Scientist: The target is the sigma-24 subunit of RNA polymerase from the Terrabacteria group, possibly a single domain of it: MALLQRYMDAVARVDIDAMVELVREDVVLTMPPNPFWFTSRDAMFAFIRPNLDPASPMFVGHWRTLPVRVNGQLGMAGYLQRPGTSVFRAQLIDVLRIEDGRVAQITTFEPHLFPAFGLPMTL

The starting design is a 91-residue helical minibinder: PTKDEVAQVLIDDIRDEIKQVRKMASNSTEAEVFAFVIFALTSIITLVNSTVSYYYPGEPDHPKTIQLEALKKEAKKLLKEVEKKYERARQ

This is the structural model for those sequences.
Amino acid sequence: MALLQRYMDAVARVDIDAMVELVREDVVLTMPPNPFWFTSRDAMFAFIRPNLDPASPMFVGHWRTLPVRVNGQLGMAGYLQRPGTSVFRAQLIDVLRIEDGRVAQITTFEPHLFPAFGLPMTL
Amino acid sequence: PTKDEVAQVLIDDIRDEIKQVRKMASNSTEAEVFAFVIFALTSIITLVNSTVSYYYPGEPDHPKTIQLEALKKEAKKLLKEVEKKYERARQ
């Protein structure tokens, strides 16, 4: 729970350095049914960093986060506010597997799961 | 908020995002930008499917369903166009 809260806070702040510190070097990221997967922290952050940097033309915007339990596992529901907009819309659920006080696996699901957990589609 | 109000907020946001990513793809020759646009459009398609199935199951003729399905169709068309640009750019 403390690790989940730190993960959610780092995402909400778009604090890349904090995110890197929370994740194992050998982290596995999958995004079903998307065929992309990553098996190292360096590869994962090389992929997502342009989306998290406000100076990047591919910056996705700002986040609000809610905790959720997914089949007993810790999860984070992410709501994204695109630059220049006022709505936070359902974007993803990250399900976390934690080992030795760090995130060992992230499985990112698309918004189709929000209704199943009673989560609103916008904030 | 009512389901119709939520759906309208999403319709407006999706429409704006399609416009934004179309412009990004038109203004770039970089594979990295095309990959981002592809990901965004794929997410839009999933979001439409989820919104329709959650709020309007069995209601293909509902005005919000019609608008959401039209946006999905537009996103799919743009996705095909940008996928071709991506293939050329990464060669």

Where do they meet?

Colleague: Binder helix 1 presents D13, D16 and E17 to the target's R82, with D13 and E17 also reaching R89. On helix 2, F36 rests against target M58 and V60, while S50, Y54 and Y55 lie along the stretch from target H112 to M121. All structures and binding outcomes here are computed predictions, not measurements.

Scientist: Each variant is compared with the incumbent, the best design so far. What does D13E/F36Y do?

Colleague: It ranks worse. The longer E13 keeps both arginine salt bridges, and Y36 adds contact with target N51. However, binder E17 loses its bridge to R82, and S50 its hydrogen bond to the target's H112 backbone. Those losses may outweigh the gains.

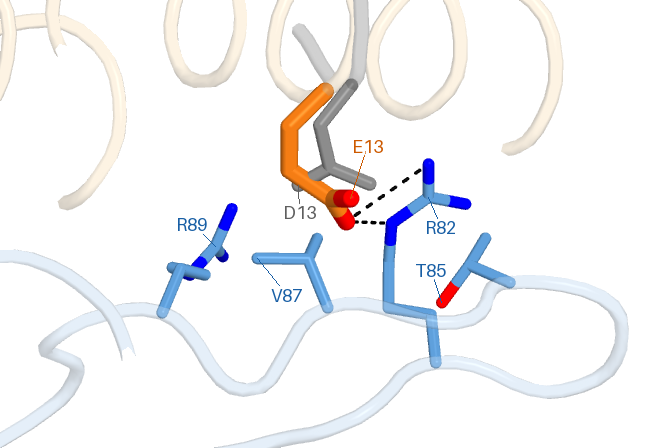
D13E beside target R82, V87 and R89, with the old side chain gray, the new one orange and target residues blue. These views use one predicted model apiece and draw its polar contacts as dashes; the text goes by what most predictions agree on, which may be fewer bonds.

Scientist: And D16H/E17D, both on helix 1?

Colleague: This also ranks lower, and its placement on the target is uncertain. Both original residues pair with target R82. Histidine gives up the negative charge and aspartate shortens the reach, so the pair plausibly holds that arginine less well.

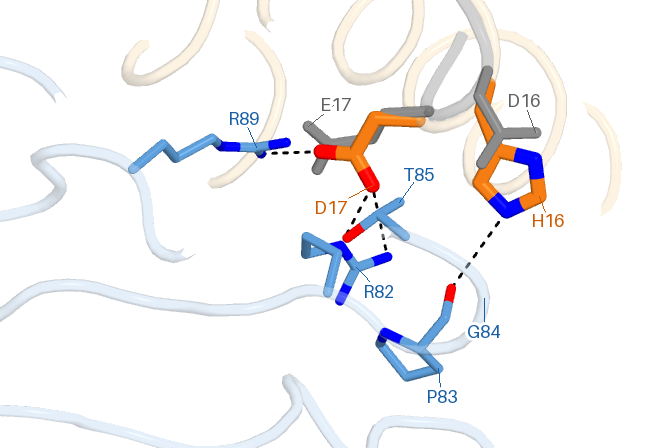
D16H and E17D near target R82 and R89.

Scientist: What about D13F/Y54I?

Colleague: It ranks far worse, with no reliable binding arrangement. Phenylalanine cannot replace D13's salt bridges, and isoleucine lacks the ring Y54 lays against target P115 and M121. Either could be responsible.

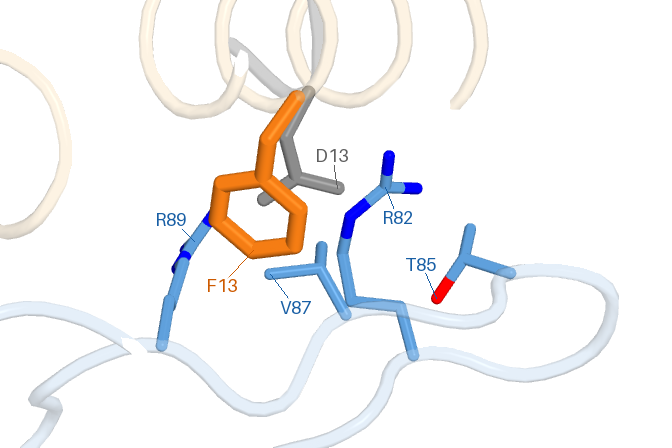
D13F, overlaid on the earlier pose, near target R82 and R89.

Scientist: How does E32D/T42I/K73A fare?

Colleague: It ranks better and becomes the incumbent. The mutated residues explain little: D32 draws back from target M58, I42 only grazes the target, and position 73 on helix 3 stays clear. Binder F39, though, now meets target N34, F36 and F47, so the benefit may be indirect.

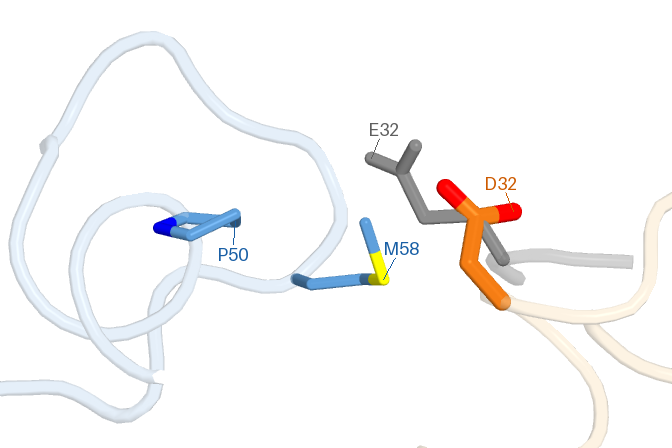
E32D near target P50 and M58.

Scientist: From there, L10R/S50N?

Colleague: That ranks far higher and is carried forward. The binder shifts, and position 10 moves from target T122 to P111 and M121. Where S50 bonded to the backbone of P111 and H112, N50 hydrogen-bonds to target E110, a natural partner for its amide. Binder V6 also settles against P115 and M121. The new seating may matter as much as either side chain.

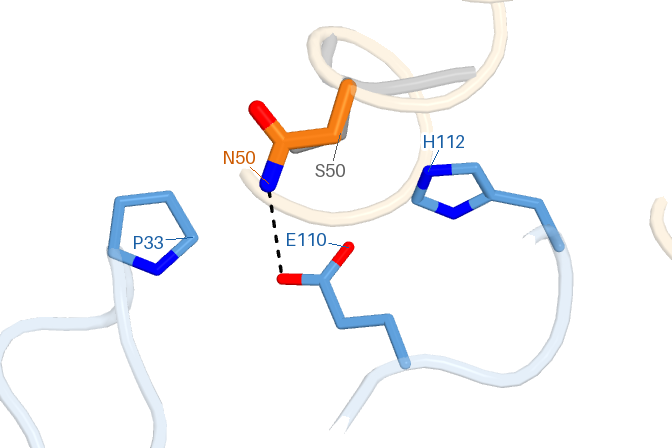
S50N near target E110 and H112, with the old binder overlaid on the new pose.

Scientist: Suppose both are reversed and a leucine added on helix 2: R10L/S43L/N50S.

Colleague: The variant ranks far lower. L43 touches target E110, but L10 returns to T122, S50 returns to its backbone partners, and binder V6 leaves P115 and M121. Sliding back toward the old seating is the likely cost.

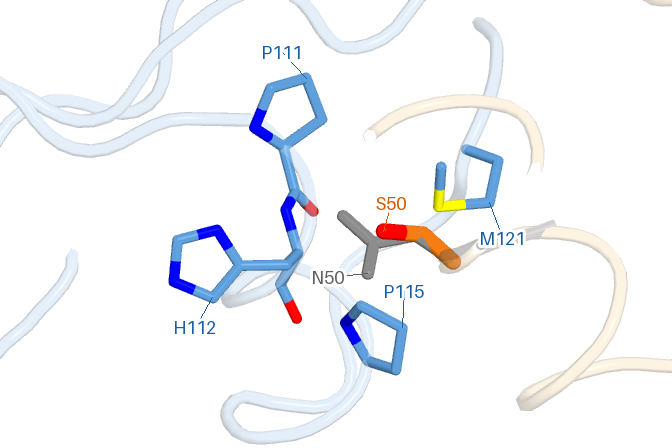
N50S near target P111 and H112, with the old binder overlaid on the new pose.

Scientist: What happens with V6Y/D13L/S43Q?

Colleague: It ranks far worse, and no dependable complex emerges. Leucine removes D13's charge beside target R82 and R89, while tyrosine may crowd V6's spot against P115 and M121. S43 had little contact to lose. The three effects cannot be separated.

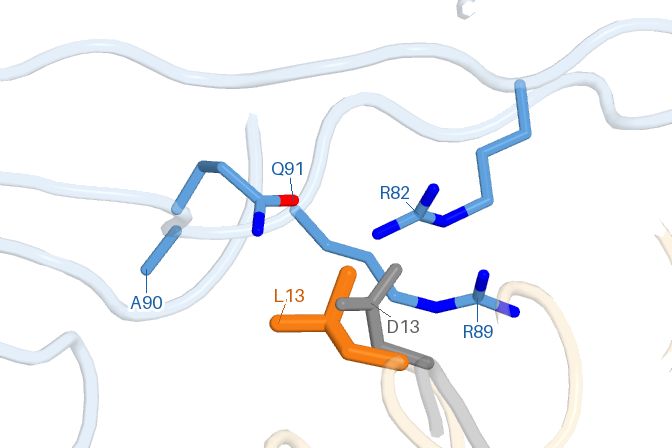
D13L, overlaid on the earlier pose, near target R82 and R89.

Scientist: And two small polar residues, D13S/N50S?

Colleague: They rank lower. S50 still hydrogen-bonds to target E110, though with less surrounding contact, whereas S13 only brushes the arginines. The missing salt bridges look like the larger loss.

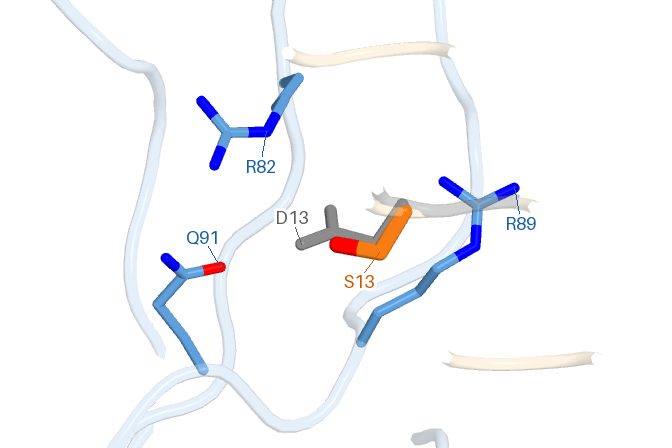
D13S near target R82, R89 and Q91.

Scientist: What comes of T46L/T51Q/Y54F, all on helix 2?

Colleague: It ranks about level, so the incumbent stays. L46 reaches target P33 and Q51 leans on H112, but binder V6 loses P115. F54 keeps tyrosine's contacts with target H112 and L113, suggesting that the ring does the work there.

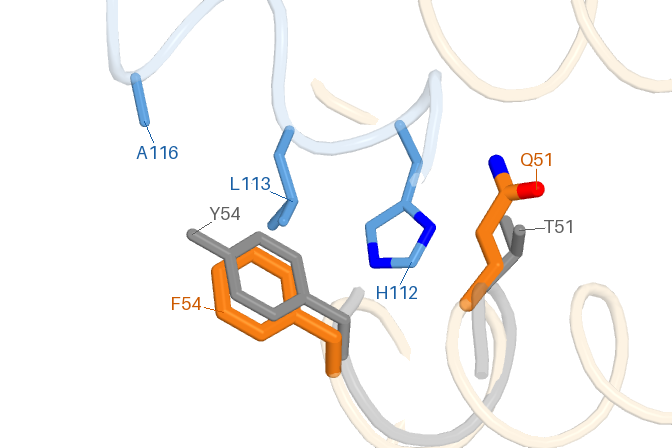
Y54F and T51Q near target H112, L113 and A116.

Scientist: How about E17L/V33A?

Colleague: That ranks far lower, without a trustworthy pose. Leucine cannot form E17's salt bridge with target R82, and alanine trims the surface that binder V33 sets against P57 and M58. A charged and a hydrophobic contact are at stake together.

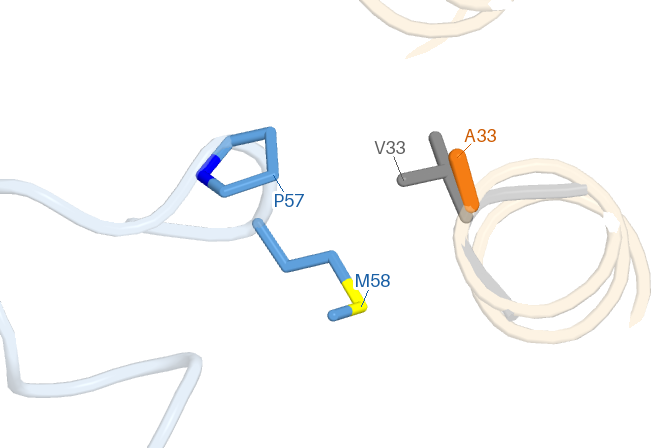
V33A, overlaid on the earlier pose, near target P57 and M58.

Scientist: And D16A/N50S/Y55W?

Colleague: The ranking is essentially unchanged, and none is kept. Target R89 loses its salt bridges with both positions 16 and 13. Yet S50 still bonds to E110, and W55, like tyrosine, touches H112 and hydrogen-bonds to its backbone. D16 seems dispensable in this combination.

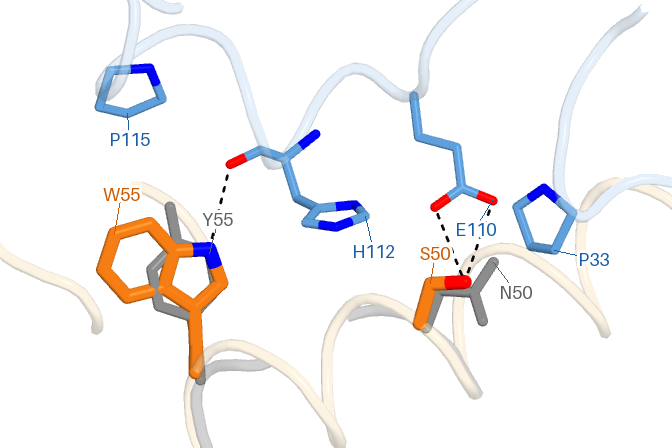
N50S and Y55W near target E110, H112 and P115.

Scientist: What does Q20F/F36N give?

Colleague: It too ranks about the same, leaving the incumbent in place. F20 loses glutamine's hydrogen bonds to target R82 and the F59 and V60 backbone. Binder F36 was nestled among target F47, N51, M58 and V60, and N36 keeps only M58. New contacts from binder R10 and L47 may compensate, but the tie is not well explained.

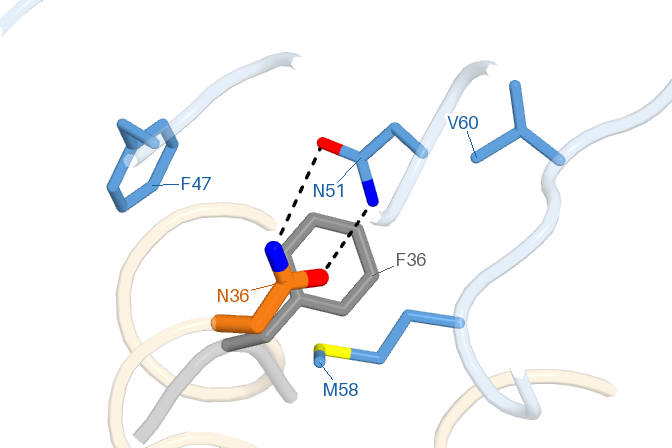
F36N near target F47, N51, M58 and V60.

Scientist: What about R10L/S43L, with N50 left in place?

Colleague: It ranks higher and takes over as incumbent. L10 keeps arginine's contacts with target P111 and M121 and adds H112. L43 lies against target N34 and F36, where serine hardly reached, and binder T46 gains a hydrogen bond to N34. The earlier variant with these leucines differed only in having S50, so asparagine is decisive in this background, probably by holding the shifted seating.

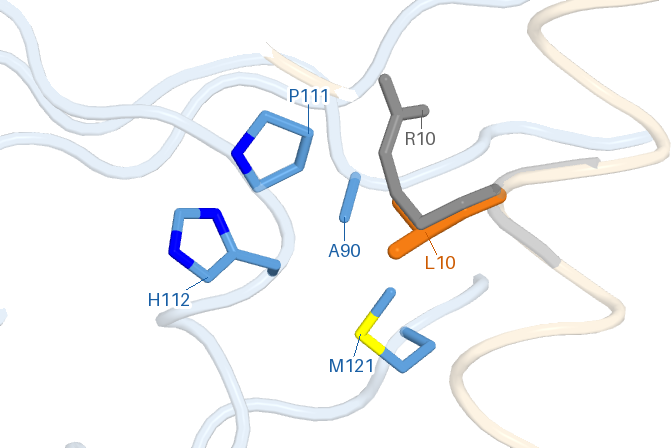
R10L near target P111, H112 and M121.

Scientist: From that design, F36S/T51Y?

Colleague: It ranks far worse, and the binder docks differently. S36 gives up the ring's broad hydrophobic contact and bonds to the backbone of target F47. Y51 meets target R89, whereas threonine skimmed H112. Since N36 was tolerated earlier, losing the ring may not be the whole cause.

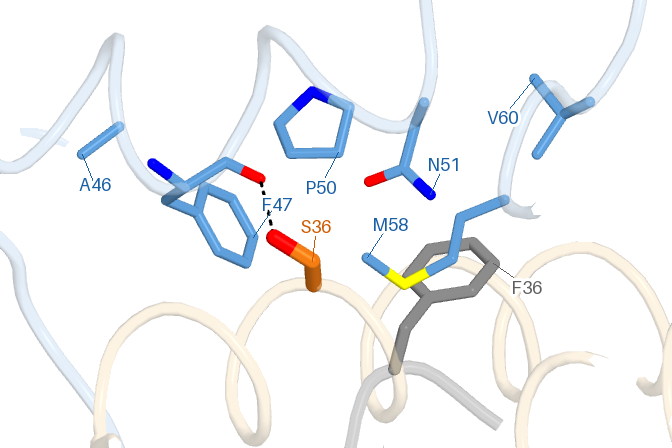
F36S near target F47, P50, N51 and M58.

Scientist: And L10Y/Q20I?

Colleague: Far lower in rank. Y10 keeps leucine's partners and adds hydrogen bonds to the target's P111 and H112 backbone, but binder L47 loses H112. I20 touches R82 without glutamine's hydrogen bonds. F20 lacked those too at no net cost, so crowding by tyrosine or isoleucine's branched shape may contribute.

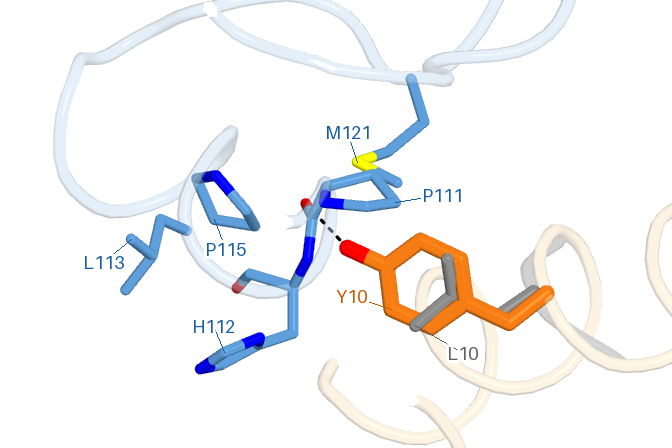
L10Y near target P111, H112 and M121.

Scientist: How does D13E/M24A do?

Colleague: It ranks far worse, in a different pose. E13 leaves the arginines for target F36 and T39, and A24 loses methionine's contact with M58. Glutamate kept the salt bridges in an earlier variant, so the shortened residue 24 may share responsibility.

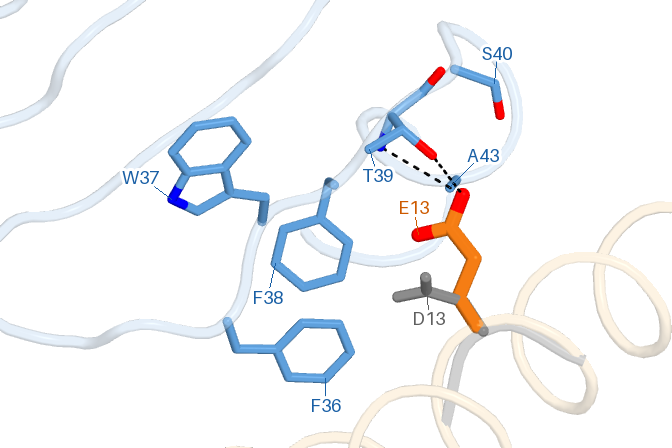
D13E near target F36 and T39, with the old binder overlaid on the new pose.

Scientist: And V6I/L43H?

Colleague: It ranks about even, and the incumbent stands. I6 sits against target P115 and M121 as valine does. H43 loses leucine's contact with target F36 and only grazes N34 and E110, apparently at little cost.

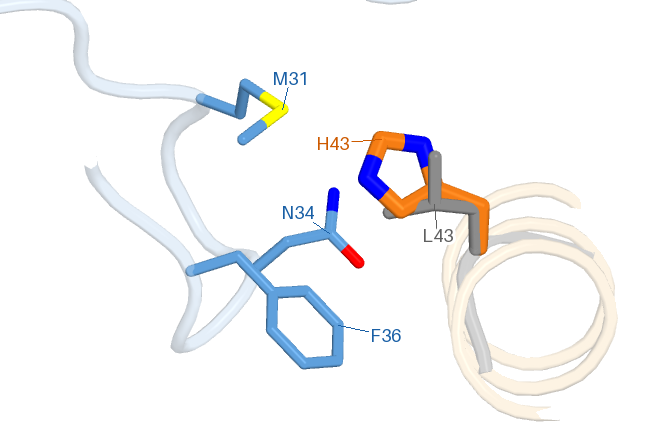
L43H near target M31, N34 and F36.

Scientist: Which design is best overall?

Colleague: The one carrying E32D/T42I/S43L/S50N/K73A, with position 10 back at leucine. It ranks far better than the start, and its interface is predicted with confidence: PTKDEVAQVLIDDIRDEIKQVRKMASNSTEADVFAFVIFALILIITLVNNTVSYYYPGEPDHPKTIQLEALKAEAKKLLKEVEKKYERARQ

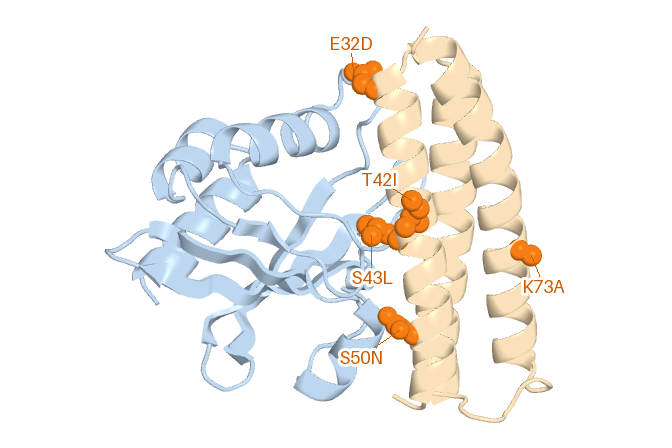
The final complex, with the target pale blue, the binder pale orange and side chains that differ from the start as orange spheres.

Scientist: So what does this target want from a binder?

Colleague: The predictions favor acids on helix 1 facing target R82 and R89, especially D13 and E17. Every variant changing either ranks lower, though always with another mutation present. On helix 2 they favor N50, hydrogen-bonded to target E110, particularly alongside L10 and L43.

Around those polar contacts they favor hydrophobic cover: aliphatic residues at 6 and 10 against the target's P111, P115 and M121, M24 and V33 against M58, F39 by target F36 and F47, and aromatic rings at 54 and 55 against H112. Binder positions 16, 43 and 46 look more forgiving, while the evidence on Q20 and F36 is mixed.

The predictions argue against neutral residues at 13 or 17, trimming the side chains beside target M58 to alanine, and tyrosine at 6, 10 or 51, although each of these warnings rests on combined mutations.